Nanobody mutations against a Natronincola LexA DNA binding domain-containing protein

The nanobody covered a mostly helical surface on a LexA DNA binding domain-containing protein from Natronincola. The patch brought together residues from the beginning, middle and end of the target chain, mixing hydrophobic side chains with charged ones.

Target sequence: MGNGKLSILRAIEKYIRENGFNPTVGEVCRSLSIYSPNKVHSYLNQLEVLGIIEKQEIFQRGAMKITDKGREVIRAYEIIG

Starting nanobody: QVQLQESGGGLVQAGGSLRLSCAASGITISGNVMAWYRQTPGKQRERIAIIFSAGSTDYVDSVKGRFTISRDDAKNTMYLQMNSLIPEDTAVYYCNLIDIGGRTTDDFWGRGTQVTVSS

In silico complex, binder last:
């Protein structure tokens, strides 16, 4: 299983599909079965700086939302791939 | 090996235009996110424009309406059209490719091209 930025985006998508709401950082880490929280945080920060994900502060729950630009990136990899 | 090569820089008078190109080899730009940065001596690199996989774009306020980023995936090349140039645009301009599907955190960078805007 790769540790790329795309894996993070797919984990967020899967979480939303299964649960009906956006995940927190901790929830993404658990869903990836990866035990390097620092790497997950680094990828998430990079994706946020790019505008691919954004923080969502609803009910003081620090969830992360995939933006329209993030969905564009995901779809491009589906088409290429 | 991945290479990004910028071209199109040079000396131009204020009010003029330049078009920068960034040609990629060793990696396809298709599906990936690309950006233009610029740097003046003594300052940190600044991302001025970004283009996403299907062509969505974003710009810093200082270049909105004057600069246009674009991509041609068939030619594996990104562009920056720079209009209404002012002396404050003088900088080294860098091409940046963000490999979203890669297994590393590495971004790829060109060597830069100098743009000098005279008054």
């Amino acid at each position: 299983m790769g540790n790329g930025k795309l894996s993070i985006l797919r984990a967020i998508e899967k979480y939303i599909r299964e649960n009906g709401f956006n995940p927190t950082v901790g929830e993404v880490c658990r869903s990836l079965s990866i035990y390097s929280p620092n790497k997950v945080h680094s990828y998430l920060n990079q994706l946020e700086v790019l505008g691919i994900i954004e923080k969502q502060e609803i009910f003081q729950r620090g969830a992360m939302k995939i933006t329209d630009k993030g969905r564009e990136v995901i779809r491009a990899y589906e088409i290429i791939g | 090996q991945v290479q990004l090569q910028e071209s199109g820089g040079g000396l131009v008078q204020a009010g003029g235009s330049l078009r920068l190109s960034c040609a990629a080899s060793g990696i396809t730009i298709s599906g990936n996110v690309m950006a233009w940065y610029r740097q003046t001596p003594g300052k940190q690199r600044e991302r001025i424009a970004i283009i996403f996989s299907a062509g969505s774009t974003d710009y810093v306020d200082s270049v909105k309406g004057r600069f246009t980023i674009s991509r041609d995936d068939a030619k594996n090349t990104m562009y920056l059209q720079m209009n209404s140039l002012i002396p404050e645009d003088t900088a080294v301009y860098y091409c940046n490719l963000i490999d979203i599907g890669g297994r590393t955190t590495d971004d790829f960078w060109g060597r830069g091209t100098q743009v000098t805007v005279s008054s």

All structures and changes in binding were computed, not measured. Each mutant was made from the baseline, meaning the best design up to that point, and compared with it. Numbering is sequential along each chain and follows no antibody scheme.

The first mutant was F52Y in CDR2, where the phenylalanine rested against target I52 and K69. The mutation pushed predicted binding upward and entered the baseline. The tyrosine still lay against K69 and also hydrogen-bonded to the backbone of target L50, so its hydroxyl probably supplied a polar anchor while the ring preserved packing.

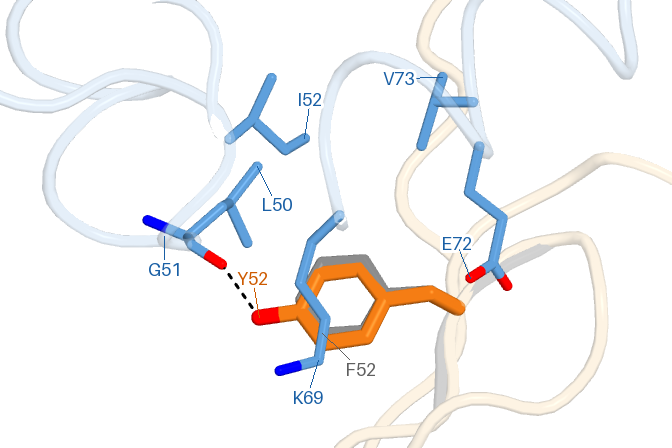
F52Y near target L50, I52 and K69, with the old side chain gray, the new one orange and target residues blue. Dashes in these pictures mark polar contacts in a single prediction; the description keeps to bonds found in a majority of the models.

S53L/T57Y changed two CDR2 residues: S53 touched target E72 and bonded to it through the backbone, while T57 grazed target K69. With both introduced, the modelled complex was weaker, and they were dropped. The leucine reached target V73, A76 and Y77, but binder N32 and A54 lost their hydrogen bonds. The added packing may not have repaid those losses.

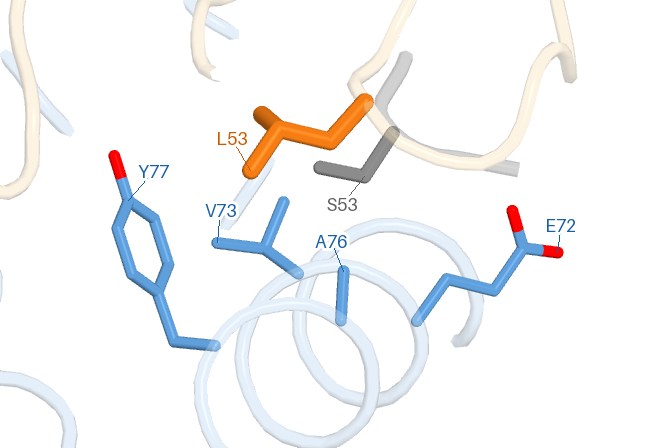
S53L beside target E72, V73, A76 and Y77.

G101R replaced a CDR3 glycine whose backbone hydrogen-bonded to target Y77. This variant was predicted to bind far less strongly and was not kept. It had no reliable placement on the target, so contacts could not explain the drop.

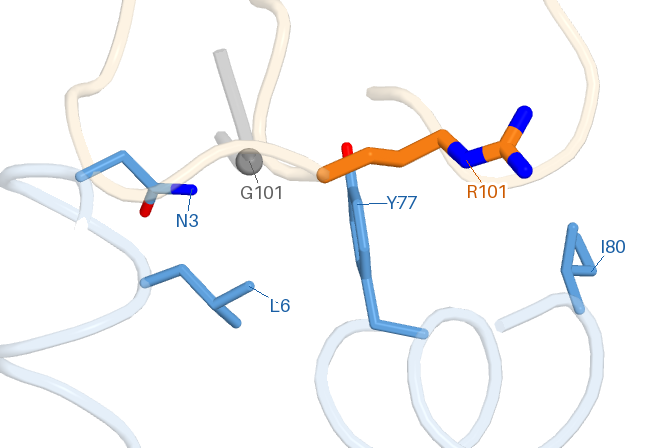
G101R overlaid on the baseline pose, near target N3, L6, Y77 and I80.

I100K/G101M altered the same glycine and its neighbor I100, which sat among target K5, L6, V73 and Y77 in the starting design. Modelling suggested much poorer binding, and the baseline stood. No dependable complex emerged. Burying a lysine's charge in a largely hydrophobic site was a plausible cost, though the methionine may have contributed.

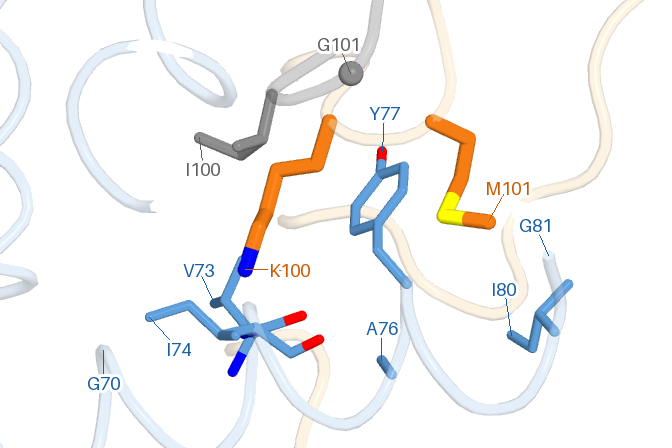
I100K/G101M overlaid on the baseline pose, near target V73, Y77 and I80.

I50V/G102S involved two peripheral residues: binder I50 in CDR2 brushed target L50, and G102 in CDR3 brushed target N3. When the pair went into the binder, predicted affinity fell, so neither was retained. The valine packed against target L50 and other packing appeared, while binder S53 lost its packing on target E72. These shifts gave no clear explanation.

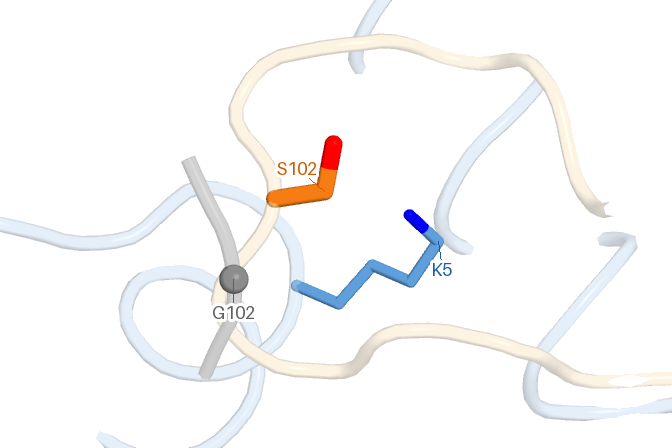
G102S near target K5.

N32T/A54G changed N32 in CDR1, which hydrogen-bonded to target Y77, and A54 in CDR2, which met target E72 through packing and a backbone bond. Computed affinity increased, making this the baseline. T32 made no stable contact, G54 kept the backbone bond, binder D99 now bonded to target Y77, and binder Y52 reached target V73. The loops may have settled more favorably, but neither mutation could be credited alone.

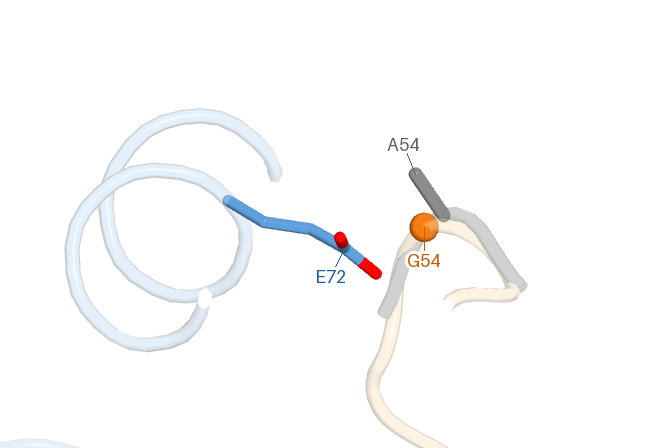
A54G beside target E72.

I100L/G101R returned to CDR3, where I100 now touched target N3, K5, L6, I52 and V73, and the G101 backbone bonded to target Y77. The pair moved predicted binding upward and was carried forward. The leucine nestled among target K5, L6, L47, I52 and Y77, with backbone bonds to L6 and Y77. The arginine lay along those last two residues, and binder R103 gained a bond to target N3. Since G101R alone had fared badly, its effect apparently depended on the leucine, the intervening N32T/A54G, or both.

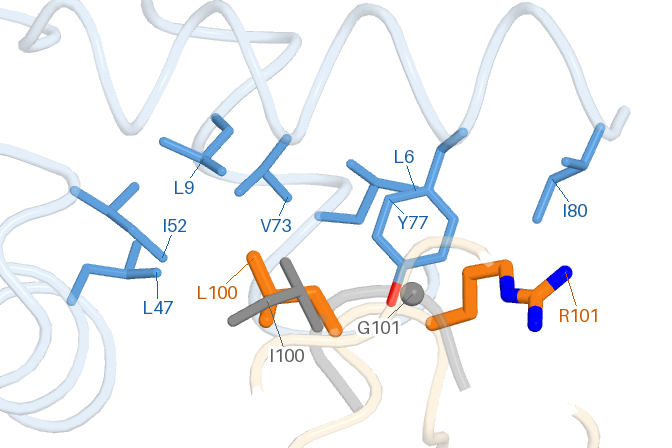
I100L/G101R among target L6, L47, I52 and Y77.

G31R/Y52D replaced a CDR1 glycine whose backbone bonded to target Y77, along with the tyrosine contacting target L50, K69 and V73. The complex was predicted to be much weaker, and the mutant was discarded. Its binding geometry was uncertain. Aspartate probably could not replace the ring's packing and may have been repelled by target E72, although the arginine could also have interfered.

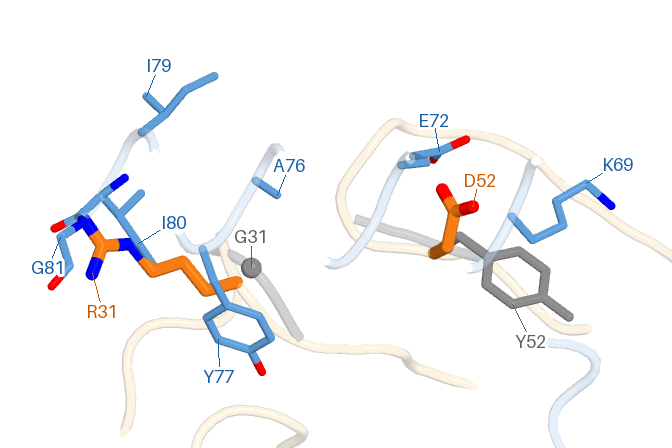
G31R/Y52D overlaid on the baseline pose, near target K69, E72 and Y77.

L100W enlarged the CDR3 leucine seated among target L6, L47, I52 and Y77. The variant was expected to bind far less strongly, so leucine stayed. The binder could not be placed with confidence, perhaps because tryptophan, though hydrophobic, was too bulky for the site.

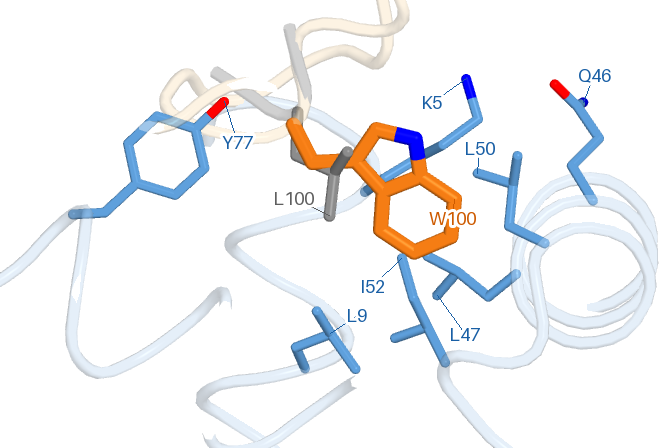
L100W overlaid on the baseline pose, near target L47, I52 and Y77.

I98L moved a side-chain branch in a CDR3 residue that leaned on target L50. The calculation suggested much poorer binding, and isoleucine was retained. The leucine touched target K5 as well as L50, and the loop gained contacts with target Y43. However, binder D106 lost its salt bridge to K5, and binder R103 its bond to target N3. A small change of shape seemed to have disturbed polar contacts further along the loop.

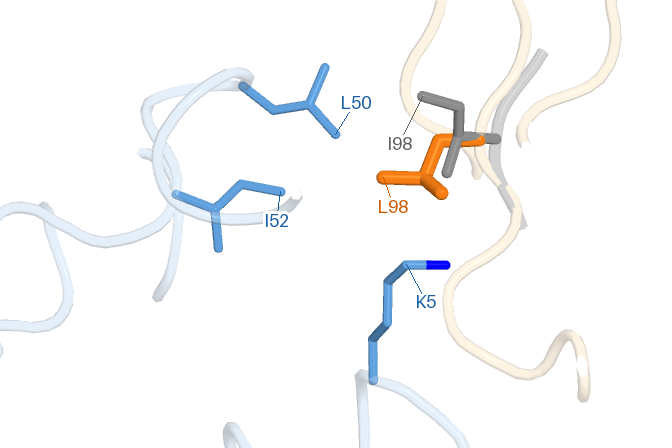
I98L beside target K5, L50 and I52.

Y52R put arginine in place of the CDR2 ring lying against target K69 and V73. Predicted affinity fell sharply, and the tyrosine remained. No trustworthy pose was found, but a flexible positive side chain was probably a poor substitute for a ring next to a lysine.

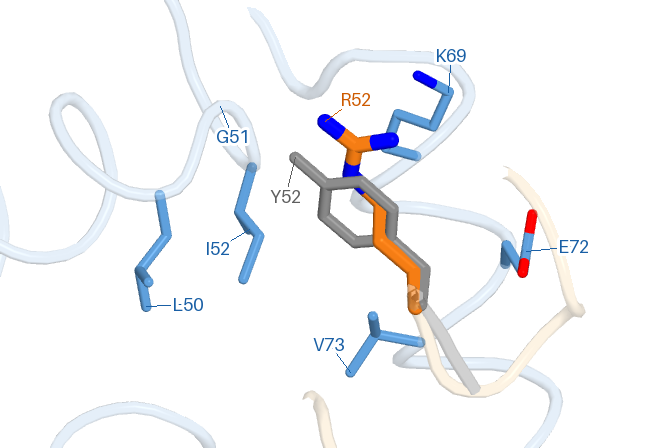
Y52R overlaid on the baseline pose, near target L50, K69 and V73.

L100R/R101K changed both CDR3 residues that packed against target L6 and Y77. Computed affinity decreased greatly relative to the baseline, which was kept. The complex was poorly defined. As with the earlier lysine, charge at position 100 was the likely problem, though it was not tested alone.

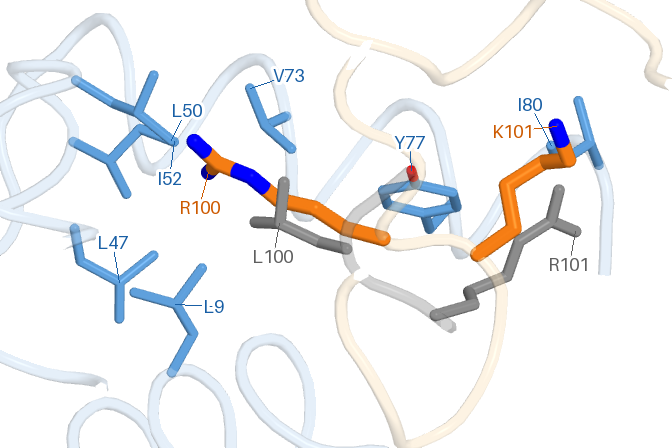
L100R/R101K overlaid on the baseline pose, near target L47, I52 and Y77.

S53G/L100W trimmed a CDR2 serine that skimmed target E72, V73 and A76, and again enlarged the leucine beside target L6. The pair drove predicted binding far downward and was set aside. With no convincing placement, there was no sign that a more flexible CDR2 could compensate for the tryptophan.

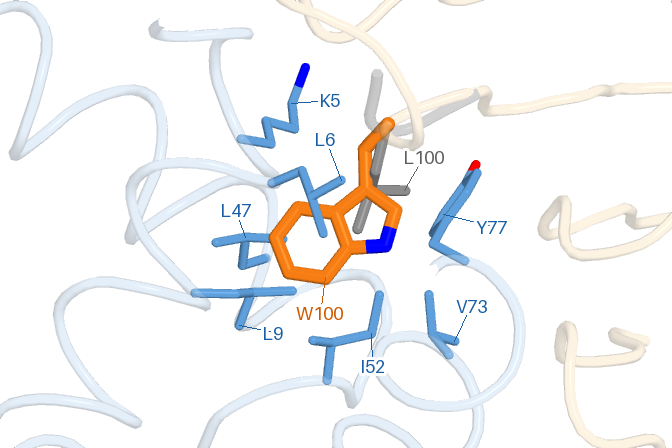
L100W overlaid on the baseline pose, near target L6, L47, V73 and Y77.

D106G removed the CDR3 carboxylate that paired with target K5. The modelled complex was much weaker, so aspartate stayed. No reliable structure resulted. Losing the salt bridge was the simplest explanation, though glycine may also have loosened the loop.

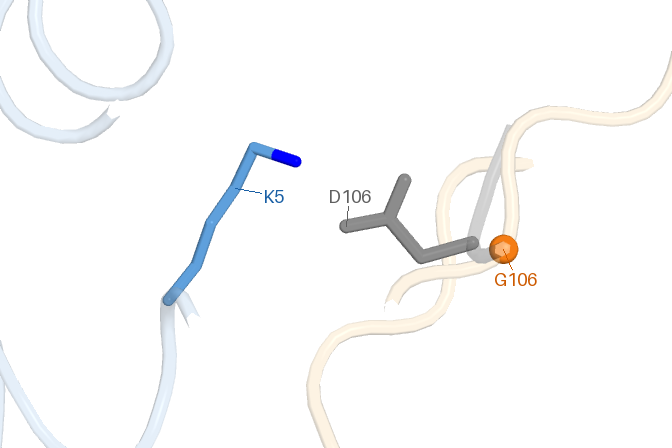
D106G overlaid on the baseline pose, near target K5.

Y52K/D58E exchanged the tyrosine bonded to target L50 and a CDR2 aspartate at the fringe of target K69. This variant was predicted to bind far less strongly and was dropped. Its contacts could not be established, but as with Y52R, trading the ring for a positive charge probably hurt.

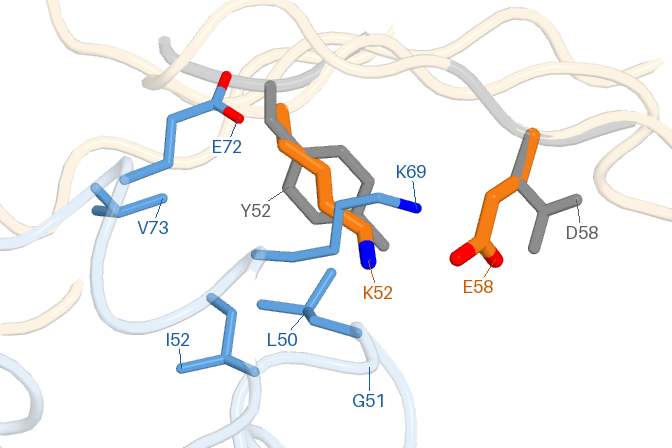
Y52K/D58E overlaid on the baseline pose, near target L50, K69 and E72.

G54S/L100T altered the CDR2 glycine bonded to target E72 and the CDR3 leucine reaching target L47 and I52. Modelling pointed to much poorer binding, leaving the baseline unchanged. The pose was uncertain. Threonine may have been too short and polar for the leucine's site, although a cost from the serine could not be excluded.

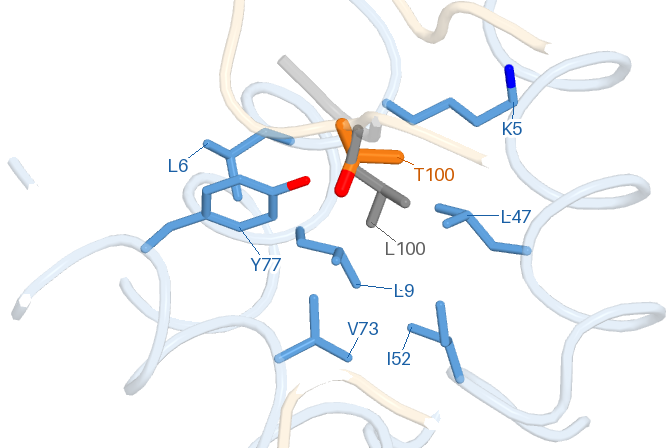
L100T overlaid on the baseline pose, near target L6, L47 and I52.

R103Q replaced a CDR3 arginine that lay against target M1 and N3 and hydrogen-bonded to the latter. Predicted affinity roughly held, and the baseline kept arginine. Glutamine only grazed N3, suggesting that these contacts at the target's chain end contributed little.

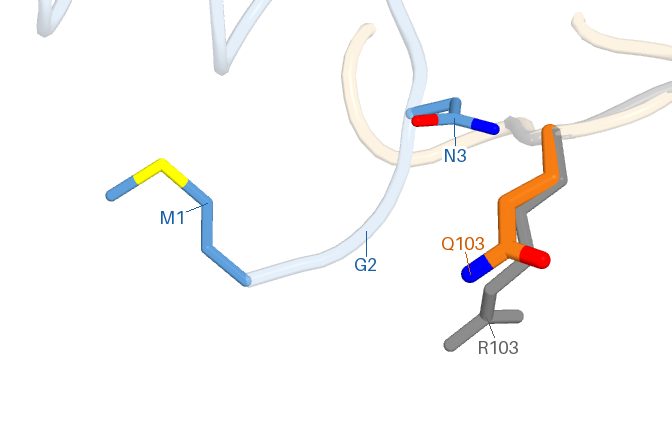
R103Q beside target M1, G2 and N3.

G31P/D106I changed the CDR1 glycine bonded to target Y77 and the aspartate paired with target K5. Computed affinity decreased steeply, and neither mutation was adopted. No credible arrangement emerged. Isoleucine could not form the salt bridge and proline may have strained CDR1, so either could have been responsible.

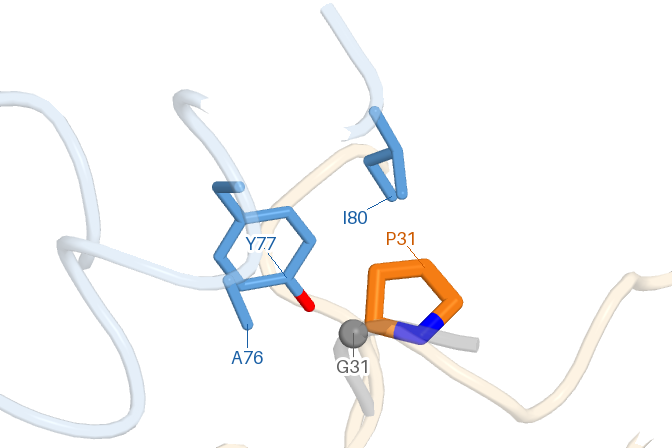
G31P overlaid on the baseline pose, near target A76, Y77 and I80.

Y52G/S56I removed the CDR2 ring and replaced a serine that hydrogen-bonded to target E72; both had rested on target K69. The pair sent predicted binding far downward and was rejected. The binder's position was unresolved, plausibly because it had lost both aromatic packing and a hydroxyl suited to E72.

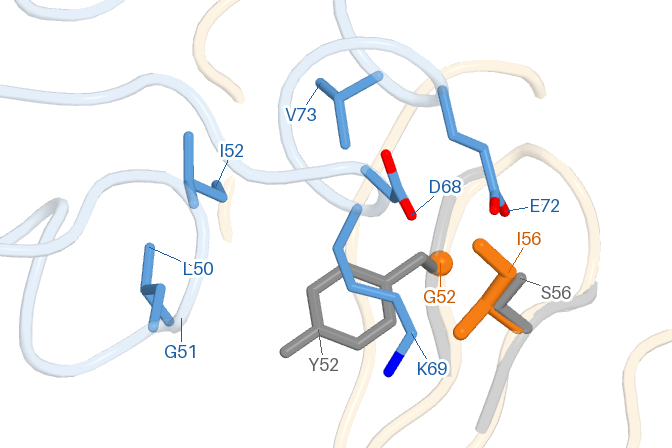
Y52G/S56I overlaid on the baseline pose, near target L50, K69 and E72.

The best design carried N32T/F52Y/A54G/I100L/G101R. It was predicted to bind far better than the starting nanobody, with moderate confidence in its modelled interface.

Final sequence: QVQLQESGGGLVQAGGSLRLSCAASGITISGTVMAWYRQTPGKQRERIAIIYSGGSTDYVDSVKGRFTISRDDAKNTMYLQMNSLIPEDTAVYYCNLIDLRGRTTDDFWGRGTQVTVSS

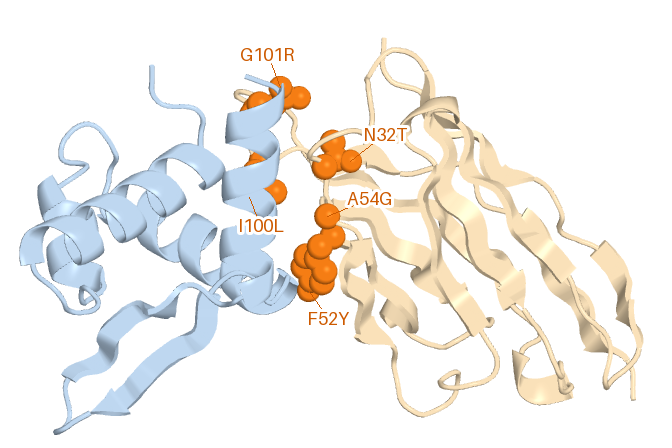
The final complex, with the target pale blue, the binder pale orange and side chains differing from the start as orange spheres.

Overall, the predictions favored a binder that covered the target's hydrophobic patch with CDR3 and secured it with polar contacts. Binder position 100 suited a medium-sized aliphatic side chain against target L6, L47, I52 and Y77, with leucine beside R101 the best combination tried. Position 98 favored isoleucine against target L50, and position 106 aspartate opposite target K5. In CDR2, position 52 favored tyrosine for its ring and hydroxyl, while the small residues G54, G55 and S56 hydrogen-bonded to target E72.

The predictions disfavored mutants with charged, polar or oversized residues at binder position 100, no ring at 52, or no carboxylate at 106. Replacing binder G31 also fared poorly, though it was only tried alongside other mutations. Even the conservative I98L was predicted to be costly, so side-chain shape appeared to matter alongside hydrophobicity.